# Side-chain edits in a minibinder against an IS200-like transposase domain protein

The target was a transposase IS200-like domain-containing protein from the Bacteroidota/Chlorobiota group, possibly one domain of a longer chain.

Target sequence: MEFTSHELYHVYNRGNNQQPIFYERENYLFFIKKMRRHLTNCSEVLAYCLMPNHFHWLLFVNDTEDSNSRHPLNQKIGTLFSSYTQSINKRYDRTGSLFQQKTKSIHIDSKKQAITTFFYIHQNPIRAQLVGEMADWPYSSVPDYMGKRRGTLVNKECAYSLLDLDSDSVTNKSKKDLDF

Starting minibinder, 74 residues: MAKNYTDASKESVEKFIEENKEAVEKFAKEYKEPIETYSIAEVGGMADDYFNQKLGVDLSSDFAKELIEIIKAS

Modelled complex:
């Protein structure tokens, strides 16, 4: 994967053979801690959703001081995965990779696409029928946007600015069920 | 056995649709609005995720995009 400074990316990956990447609450929280450690030095997290066997991120890529090399975000994502996998393997007495080899990255090239991706990421738990309302899934950024949690992993100001959204519009859209 | 679909030819994608008709029809119904209103790249990613969850397959970006184009045309 290559990341360009000042660009938006929808990044997702999943467990091999539909295997869980999160077995229990502590695994989700540990992965969130890894996201803070490895992603926030060189990117802004605008949205995330952690599902039992996959995850989705919306990232804004920050400037690097070394414009003559590849952006460090790809290597930091790899370090995040290997660090998390090593811990899970040790805790649950397993071996081998946890994530699929190729992480998927979709370049976001318009504000309209960014807005739709932002809400799509947050809608995953509803579409999977894990919860009845988006805010009831604790392992996404929705509770932070709705003021139900004071987490600092997501940069809400950056998201509002880049997507031309405000807290009221995000709150209202995050309360609505999907129209099936 | 997990299958990796990378041949984005119309014939290959149509074969996937025929072999997995029920799942494709369900996807098209459930994702009708995104198929009509989102970028092809984003809906292609949604399809890759959906068919991985339902069938255990992997779709390349090009395969997923062609799949969406054929669904939109039908």
């Amino acid at each position: 994967m290559e990341f360009t400074s000042h660009e938006l990316y929808h990044v997702y990956n999943r467990g091999n053979n539909q295997q869980p990447i999160f077995y229990e609450r502590e695994n989700y929280l540990f992965f969130i801690k890894k996201m803070r450690r490895h992603l926030t030095n060189c990117s802004e997290v605008l949205a995330y959703c952690l599902m039992p066997n996959h995850f989705h991120w919306l990232l804004f890529v920050n400037d690097t001081e070394d414009s003559n090399s590849r952006h460090p975000l790809n290597q930091k994502i790899g370090t995040l995965f290997s660090s998390y996998t090593q811990s899970i393997n040790k805790r649950y007495d397993r071996t081998g990779s946890l994530f699929q080899q190729k992480t998927k990255s979709i370049h976001i090239d318009s504000k309209k696409q960014a807005i739709t991706t932002f809400f799509y990421i947050h809608q995953n738990p509803i579409r999977a029928q894990l919860v009845g309302e988006m805010a009831d899934w604790p392992y996404s950024s929705v509770p932070d946007y709705m003021g139900k949690r004071r987490g600092t992993l997501v940069n809400k100001e950056c998201a509002y600015s880049l997507l031309d959204l405000d807290s009221d519009s995000v709150t209202n859209k995050s309360k609505k069920d999907l129209d099936f | 056995m997990a299958k990796n679909y990378t041949d984005a030819s119309k014939e290959s994608v149509e074969k996937f649709i025929e072999e997995n008709k029920e799942a494709v029809e369900k996807f098209a119904k459930e994702y009708k609005e995104p198929i009509e209103t989102y970028s092809i790249a984003e809906v292609g990613g949604m399809a890759d995720d959906y068919f991985n969850q339902k069938l255990g397959v992997d779709l390349s970006s090009d395969f997923a995009k062609e799949l969406i184009e054929i669904i939109k045309a039908s």

The target's site included strands bearing His10, Tyr12, Arg14, His54, His56, Lys104 and Ile106, a helical surface running from Lys112 to Arg127, and loop residues such as Gln18 and Phe180. All structures and changes in binding were computed, and none was checked by experiment. Each mutant was made from, and compared with, the best design so far, called the incumbent. Edited residues always belong to the binder, and the partners they touched belong to the target.

Mutant 1. The edit put phenylalanine in place of Met46, which lay in the binder's third helix against target Tyr120. Judged against the starting design, it conferred improved predicted binding. The ring reached Thr116 as well as Tyr120, and this broader packing probably helped. Elsewhere, binder Tyr31 traded target Arg127 for Phe180. The mutant became the incumbent.

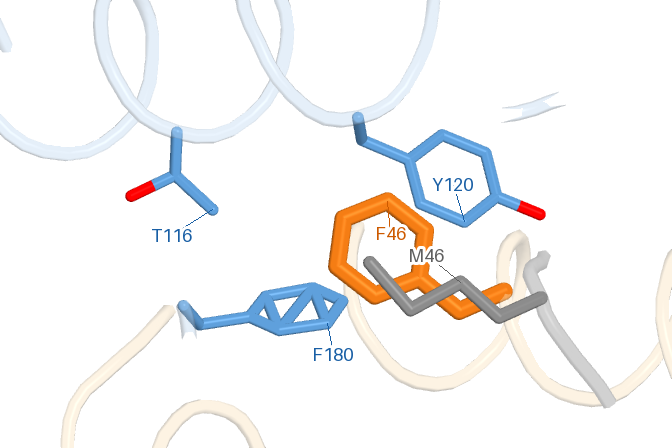
Phenylalanine (orange) in place of Met46 (gray), with target Thr116, Tyr120 and Phe180 (blue). Each close-up shows one of several predicted models, with close polar atoms joined by dashes; some don't hold up in repeat predictions, and the text doesn't count them.

Mutant 2. Leucine went in place of Glu42, a third-helix residue hydrogen-bonded to target His10 and Thr117. Benchmarked against the incumbent, this mutant ranked far higher for predicted binding. Leucine gave up both bonds and settled against Ile106 and Gln113. Stripping water from a carboxylate is costly, and the old bonds may not have repaid that cost. The edit was carried forward.

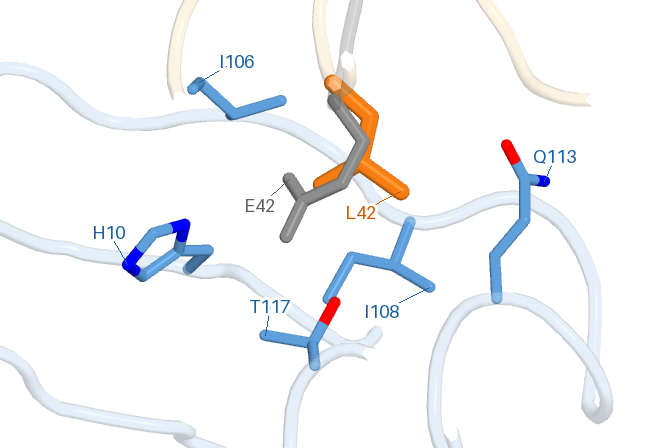
Leucine in place of Glu42, with target His10, Ile106, Gln113 and Thr117.

Mutant 3. This mutant had methionine in place of Phe46, which touched target Thr116 and Tyr120, and glutamate in place of Asp49, which hydrogen-bonded to His56 and Tyr120 from the same helix. Binding was expected to be far weaker than the incumbent's. Methionine lost Thr116, while glutamate kept both bonds and added one to His54. The longer acid may have fitted with strain, but neither edit was tested alone on this incumbent.

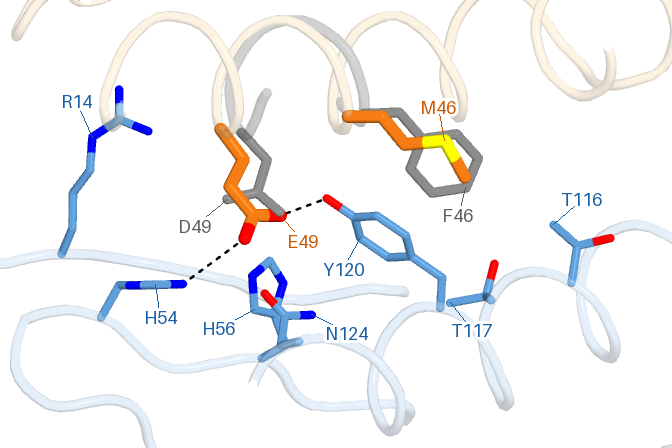
Methionine in place of Phe46 and glutamate in place of Asp49, with target His54, His56, Thr116 and Tyr120.

Mutant 4. Isoleucine was put in place of Asp49, the hydrogen-bond partner of target His56 and Tyr120. Under this edit, the modelled interface became far weaker. Isoleucine rested against Tyr12, His56 and Tyr120, probably covering polar groups that its hydrocarbon side chain could not satisfy.

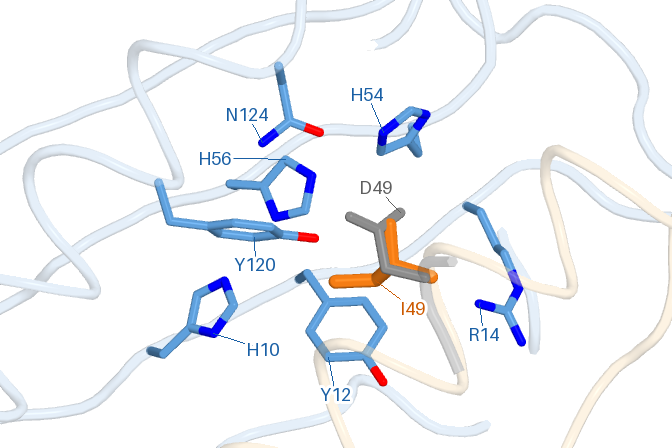
Isoleucine in place of Asp49, with target Tyr12, His56 and Tyr120.

Mutant 5. Phenylalanine went in place of Tyr31, which touched target Phe180 from the second helix, and asparagine in place of Tyr38, a loop residue that contacted Lys112 and Gln113 and hydrogen-bonded to Thr116. In a word, the prediction was better. Phe31 met Tyr120, Arg127 and Phe180, while Asn38 kept Gln113 and the Thr116 bond. The backbone of binder Gly45 gained a bond to target Tyr12, and binder Phe46 reached target His10. The smaller side chains may have allowed closer seating, though their contributions could not be separated. Both were carried forward.

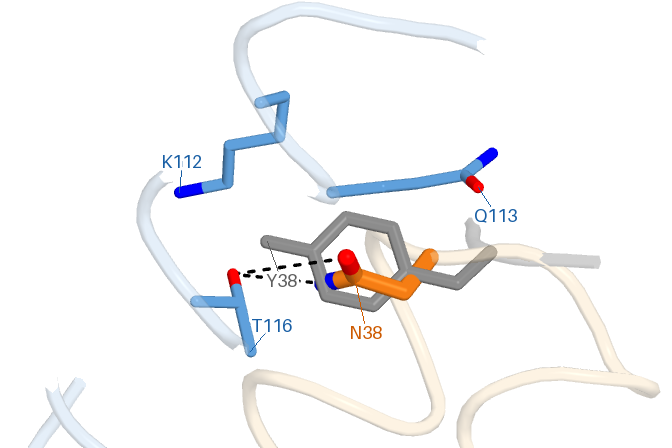
Asparagine in place of Tyr38, with target Lys112, Gln113 and Thr116.

Mutant 6. The edit was isoleucine in place of Phe46, whose ring now touched target His10, Thr116 and Tyr120. Judged against the incumbent, it conferred essentially no change in predicted binding. Isoleucine retained only Tyr120, and binder Leu42 lost target Ile106. A bulky aliphatic group apparently sufficed despite the reduced contact. The incumbent stayed, as it did after any tie.

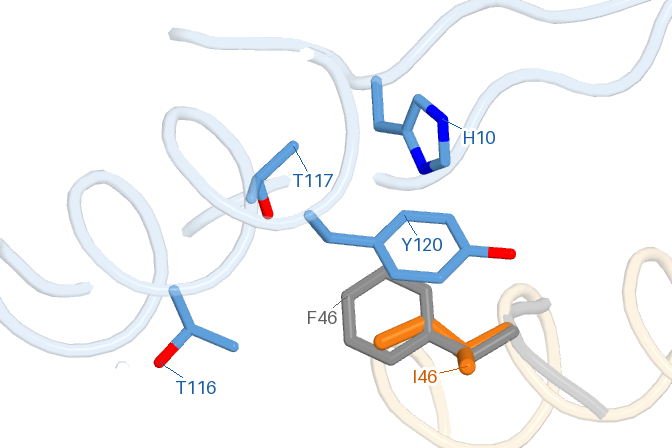
Isoleucine in place of Phe46, with target His10, Thr116 and Tyr120.

Mutant 7. Glycine went in place of Asn38, which touched target Gln113 and bonded to Thr116, and proline in place of Ala41, which grazed Ile106 from the third helix. This mutant ranked far below the incumbent for predicted binding. Glycine held no steady contact, proline still only grazed Ile106, and binder Phe31 and Pro34 both lost target Phe180. A loosened loop, a helix disturbed by proline, or both could have been responsible.

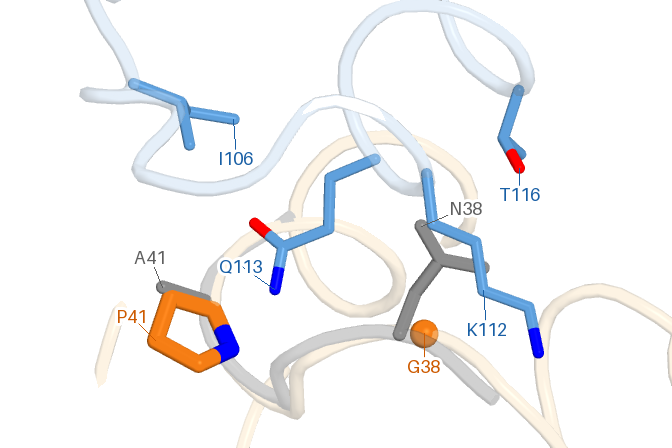
Glycine in place of Asn38 and proline in place of Ala41, with target Ile106, Gln113 and Thr116.

Mutant 8. Serine was put in place of Gly45, whose third-helix backbone bonded to target Tyr12. Binding was expected to be on par with the incumbent's. Serine exchanged that bond for one to His10 and nestled against Tyr12 and Ile106. There seemed to be room for a small side chain, with gains and losses roughly cancelling.

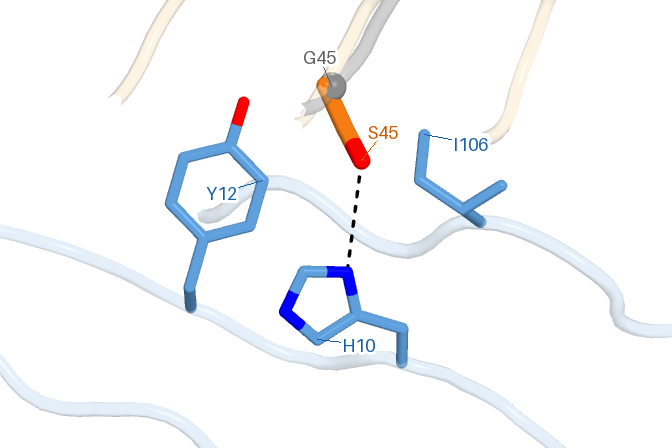
Serine in place of Gly45, with target His10, Tyr12 and Ile106.

Mutant 9. This mutant carried arginine in place of Glu33, a second-helix residue that brushed target Lys112 and Phe180, and isoleucine in place of Phe46, which met His10, Thr116 and Tyr120. The interface was predicted to become far weaker. Arginine formed a salt bridge with Asp179, isoleucine kept only Tyr120, and binder Asn38 lost target Gln113. Since isoleucine alone had been neutral, arginine or the combination was implicated, perhaps through a positive charge brought near target Lys112.

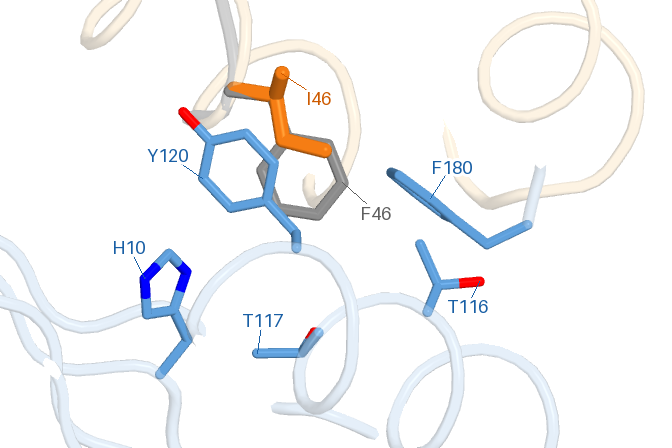
Isoleucine in place of Phe46, with target His10, Thr116, Tyr120 and Phe180.

Mutant 10. Alanine went in place of Phe46, the ring lying against target His10, Thr116 and Tyr120. Put briefly, the computed result was far worse. Alanine touched only Tyr120, just as isoleucine had, so the partners alone did not explain the difference. A lone methyl group probably left space that the larger side chains had filled.

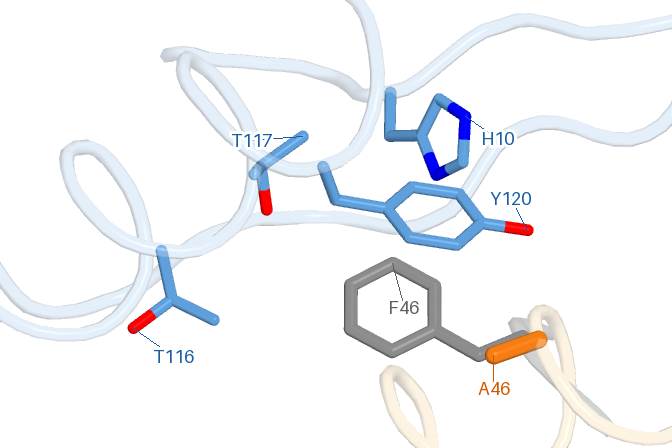
Alanine in place of Phe46, with target His10, Thr116 and Tyr120.

Mutant 11. The edit put asparagine in place of Gly56, a loop residue in faint contact with target Gln18. Judged against the incumbent, it conferred no appreciable change in predicted binding. Asparagine bonded to Asn17 and leaned on Gln18, and binder Ala2 and Gln53 gained backbone bonds to that same target loop. These bonds may merely have replaced equally good ones to water.

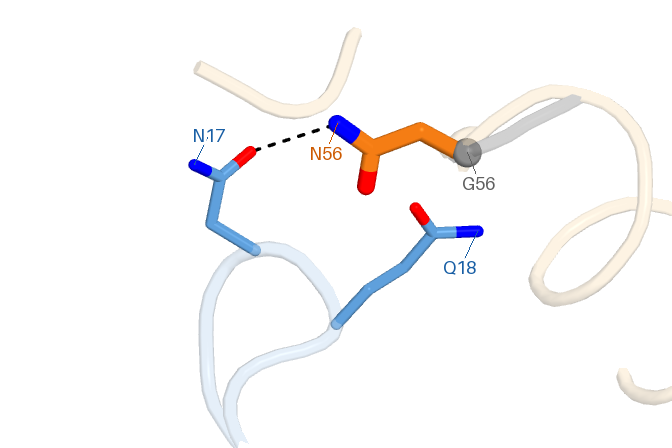
Asparagine in place of Gly56, with target Asn17 and Gln18.

Mutant 12. Aspartate was put in place of Ala41, which scarcely reached target Ile106. Benchmarked against the incumbent, the mutant ranked about equally for predicted binding. Aspartate stayed just as marginal, although binder Tyr50 picked up target Arg127. The position probably lay far enough toward the rim for a charge to remain solvated.

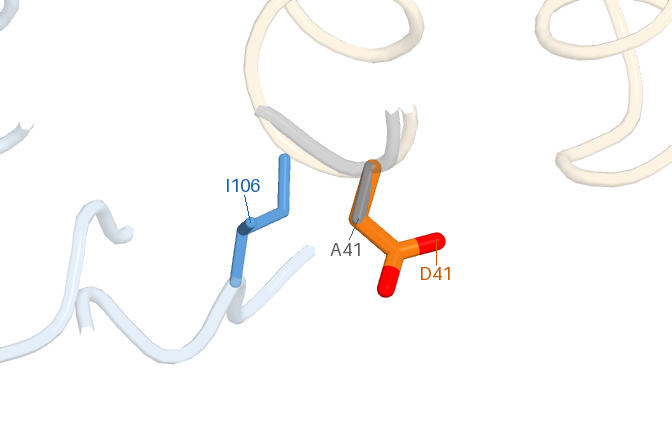
Aspartate in place of Ala41, with target Ile106.

Mutant 13. Asparagine went in place of Ser12, a first-helix residue with no lasting target contact, and serine in place of Gly45, the backbone partner of target Tyr12. Expected binding was level with the incumbent's. Asn12 remained unengaged, and Ser45 again bonded to His10 and touched Tyr12 and Ile106. The match with mutant 8 suggested that binder position 12 mattered little.

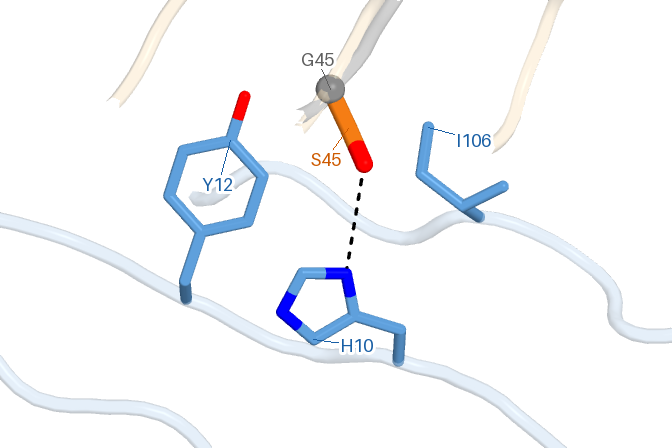
Serine in place of Gly45, with target His10, Tyr12 and Ile106.

Mutant 14. Two loop edits put glycine in place of Met1, which skimmed target Asn17, and asparagine in place of Ser39, which skimmed Gln113. Under these edits, the modelled interface became weaker. Gly1 remained peripheral, while Asn39 bonded to Asp109 and pressed on Gln113. Binder Gln53 lost its bond to target Asn53, which may have contributed, but the contacts did not reveal which edit was responsible.

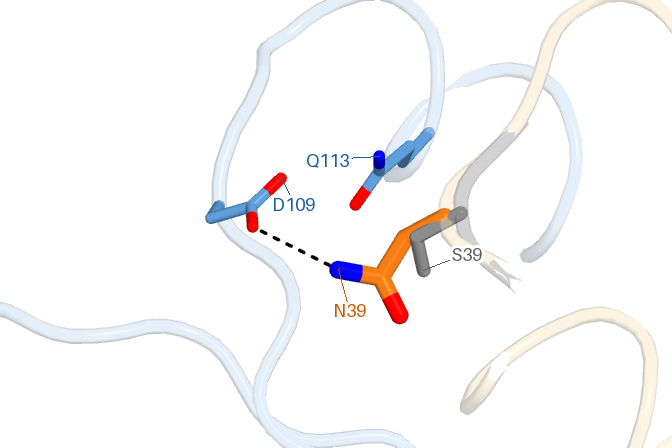
Asparagine in place of Ser39, with target Asp109 and Gln113.

Mutant 15. Methionine went in place of both Phe31, which touched target Tyr120, Arg127 and Phe180, and Phe46, which touched His10, Thr116 and Tyr120. In a word, the prediction was neutral. Met31 kept Tyr120 and Phe180, Met46 kept Tyr120, and binder Tyr50 took up target Arg127. Methionine at position 46 had ranked below phenylalanine in the first comparison, so its adequacy here probably depended on the surrounding residues.

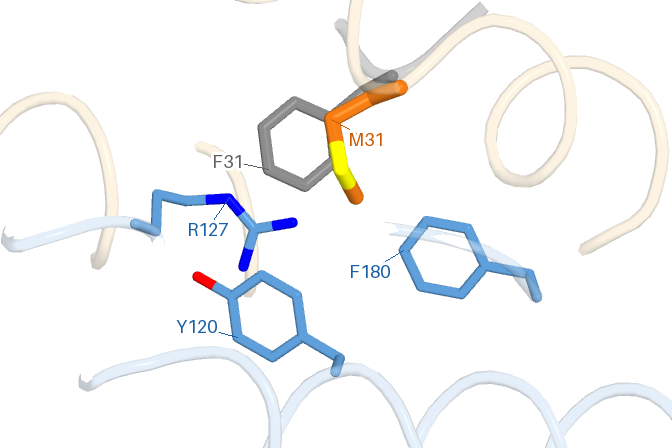
Methionine in place of Phe31, with target Tyr120, Arg127 and Phe180.

Mutant 16. The edit was asparagine in place of Leu42, which sat against target Ile106 and Gln113. Predicted affinity went down sharply. The complex could not be modelled reliably, so the new contacts were unknown. Together with the earlier comparison against glutamate, the result suggested that this position favored a nonpolar side chain, and that merely lacking a charge was not enough.

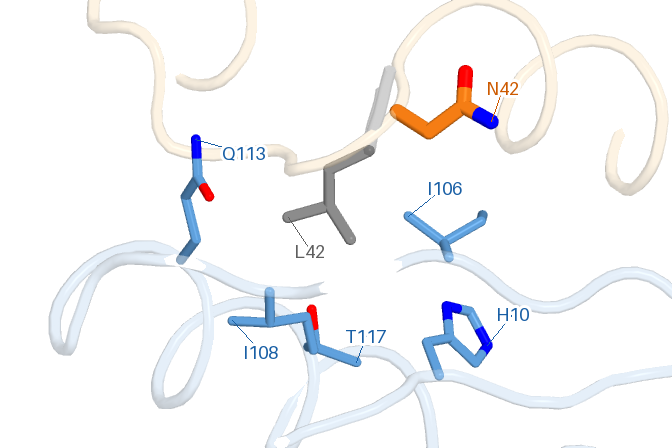
Asparagine in place of Leu42, with target His10, Ile106, Ile108 and Gln113.

Mutant 17. Glutamate was put in place of Asp48, a third-helix residue that hydrogen-bonded to target Tyr12 and formed salt bridges with Arg14 and Lys104. Judged against the incumbent, it conferred greatly diminished predicted binding. Only the Lys104 bridge survived, and binder Gly45, Gln53 and Asp58 lost their bonds to target Tyr12, Asn53 and Gln100, respectively. The extra methylene probably pushed the carboxylate out of a closely fitted network.

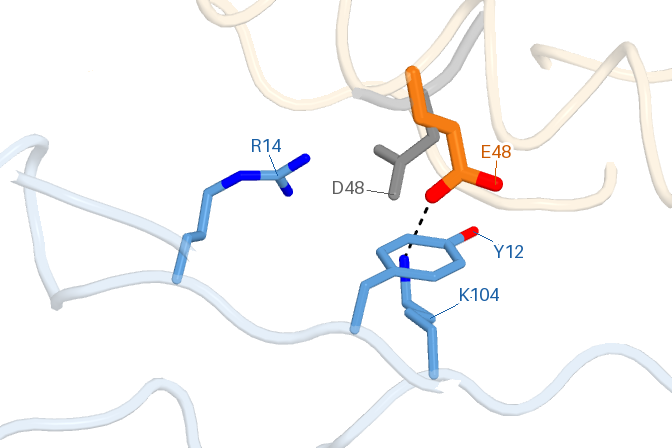
Glutamate in place of Asp48, with target Tyr12, Arg14 and Lys104.

Mutant 18. Aspartate went in place of Asn38, which touched target Gln113 and bonded to Thr116, and arginine in place of Val57, a loop residue that grazed Arg14. The mutant ranked below the incumbent for predicted binding. Asp38 kept Thr116 and traded Gln113 for a salt bridge with Lys112, Arg57 found no stable partner, and binder Leu42 shifted from target Ile106 to Thr116. The altered packing, or repulsion between binder Arg57 and target Arg14, may have outweighed the new bridge.

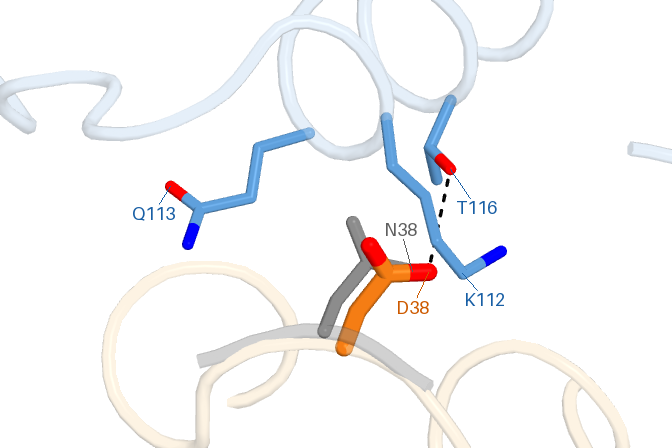
Aspartate in place of Asn38, with target Lys112, Gln113 and Thr116.

The best design overall was mutant 5, with phenylalanine in place of Tyr31, asparagine in place of Tyr38, leucine in place of Glu42 and phenylalanine in place of Met46. Its predicted binding was far better than the starting design's, and its interface was modelled with confidence.

Final sequence: MAKNYTDASKESVEKFIEENKEAVEKFAKEFKEPIETNSIALVGGFADDYFNQKLGVDLSSDFAKELIEIIKAS

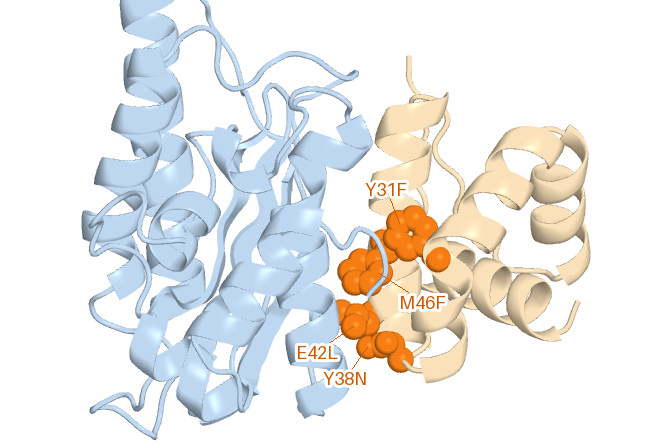
The whole final complex, with the target pale blue, the binder pale orange and the side chains that differ from the start as orange spheres.

Against this target, the predictions favored a third helix that combined nonpolar packing with short acids. Binder position 42 did best with leucine against target Ile106. Position 46 needed hydrophobic bulk against target Tyr120, from phenylalanine or isoleucine, or in one setting methionine. Aspartate suited position 48, facing target Tyr12, Arg14 and Lys104, and position 49, facing target His56 and Tyr120. Around this core, binder Phe31 and Asn38 were favored as a pair, and binder Asn52, Gln53 and Asp58 supplied polar contacts that were never varied.

The predictions argued against polar residues at binder position 42, alanine at 46, a longer acid at 48 and a hydrophobic residue at 49. Arginine at 33, glutamate at 49, and glycine at 38 with proline at 41 also warranted caution, although each appeared only in a double mutant. Extra hydrogen bonds and salt bridges around the rim brought no predicted gain.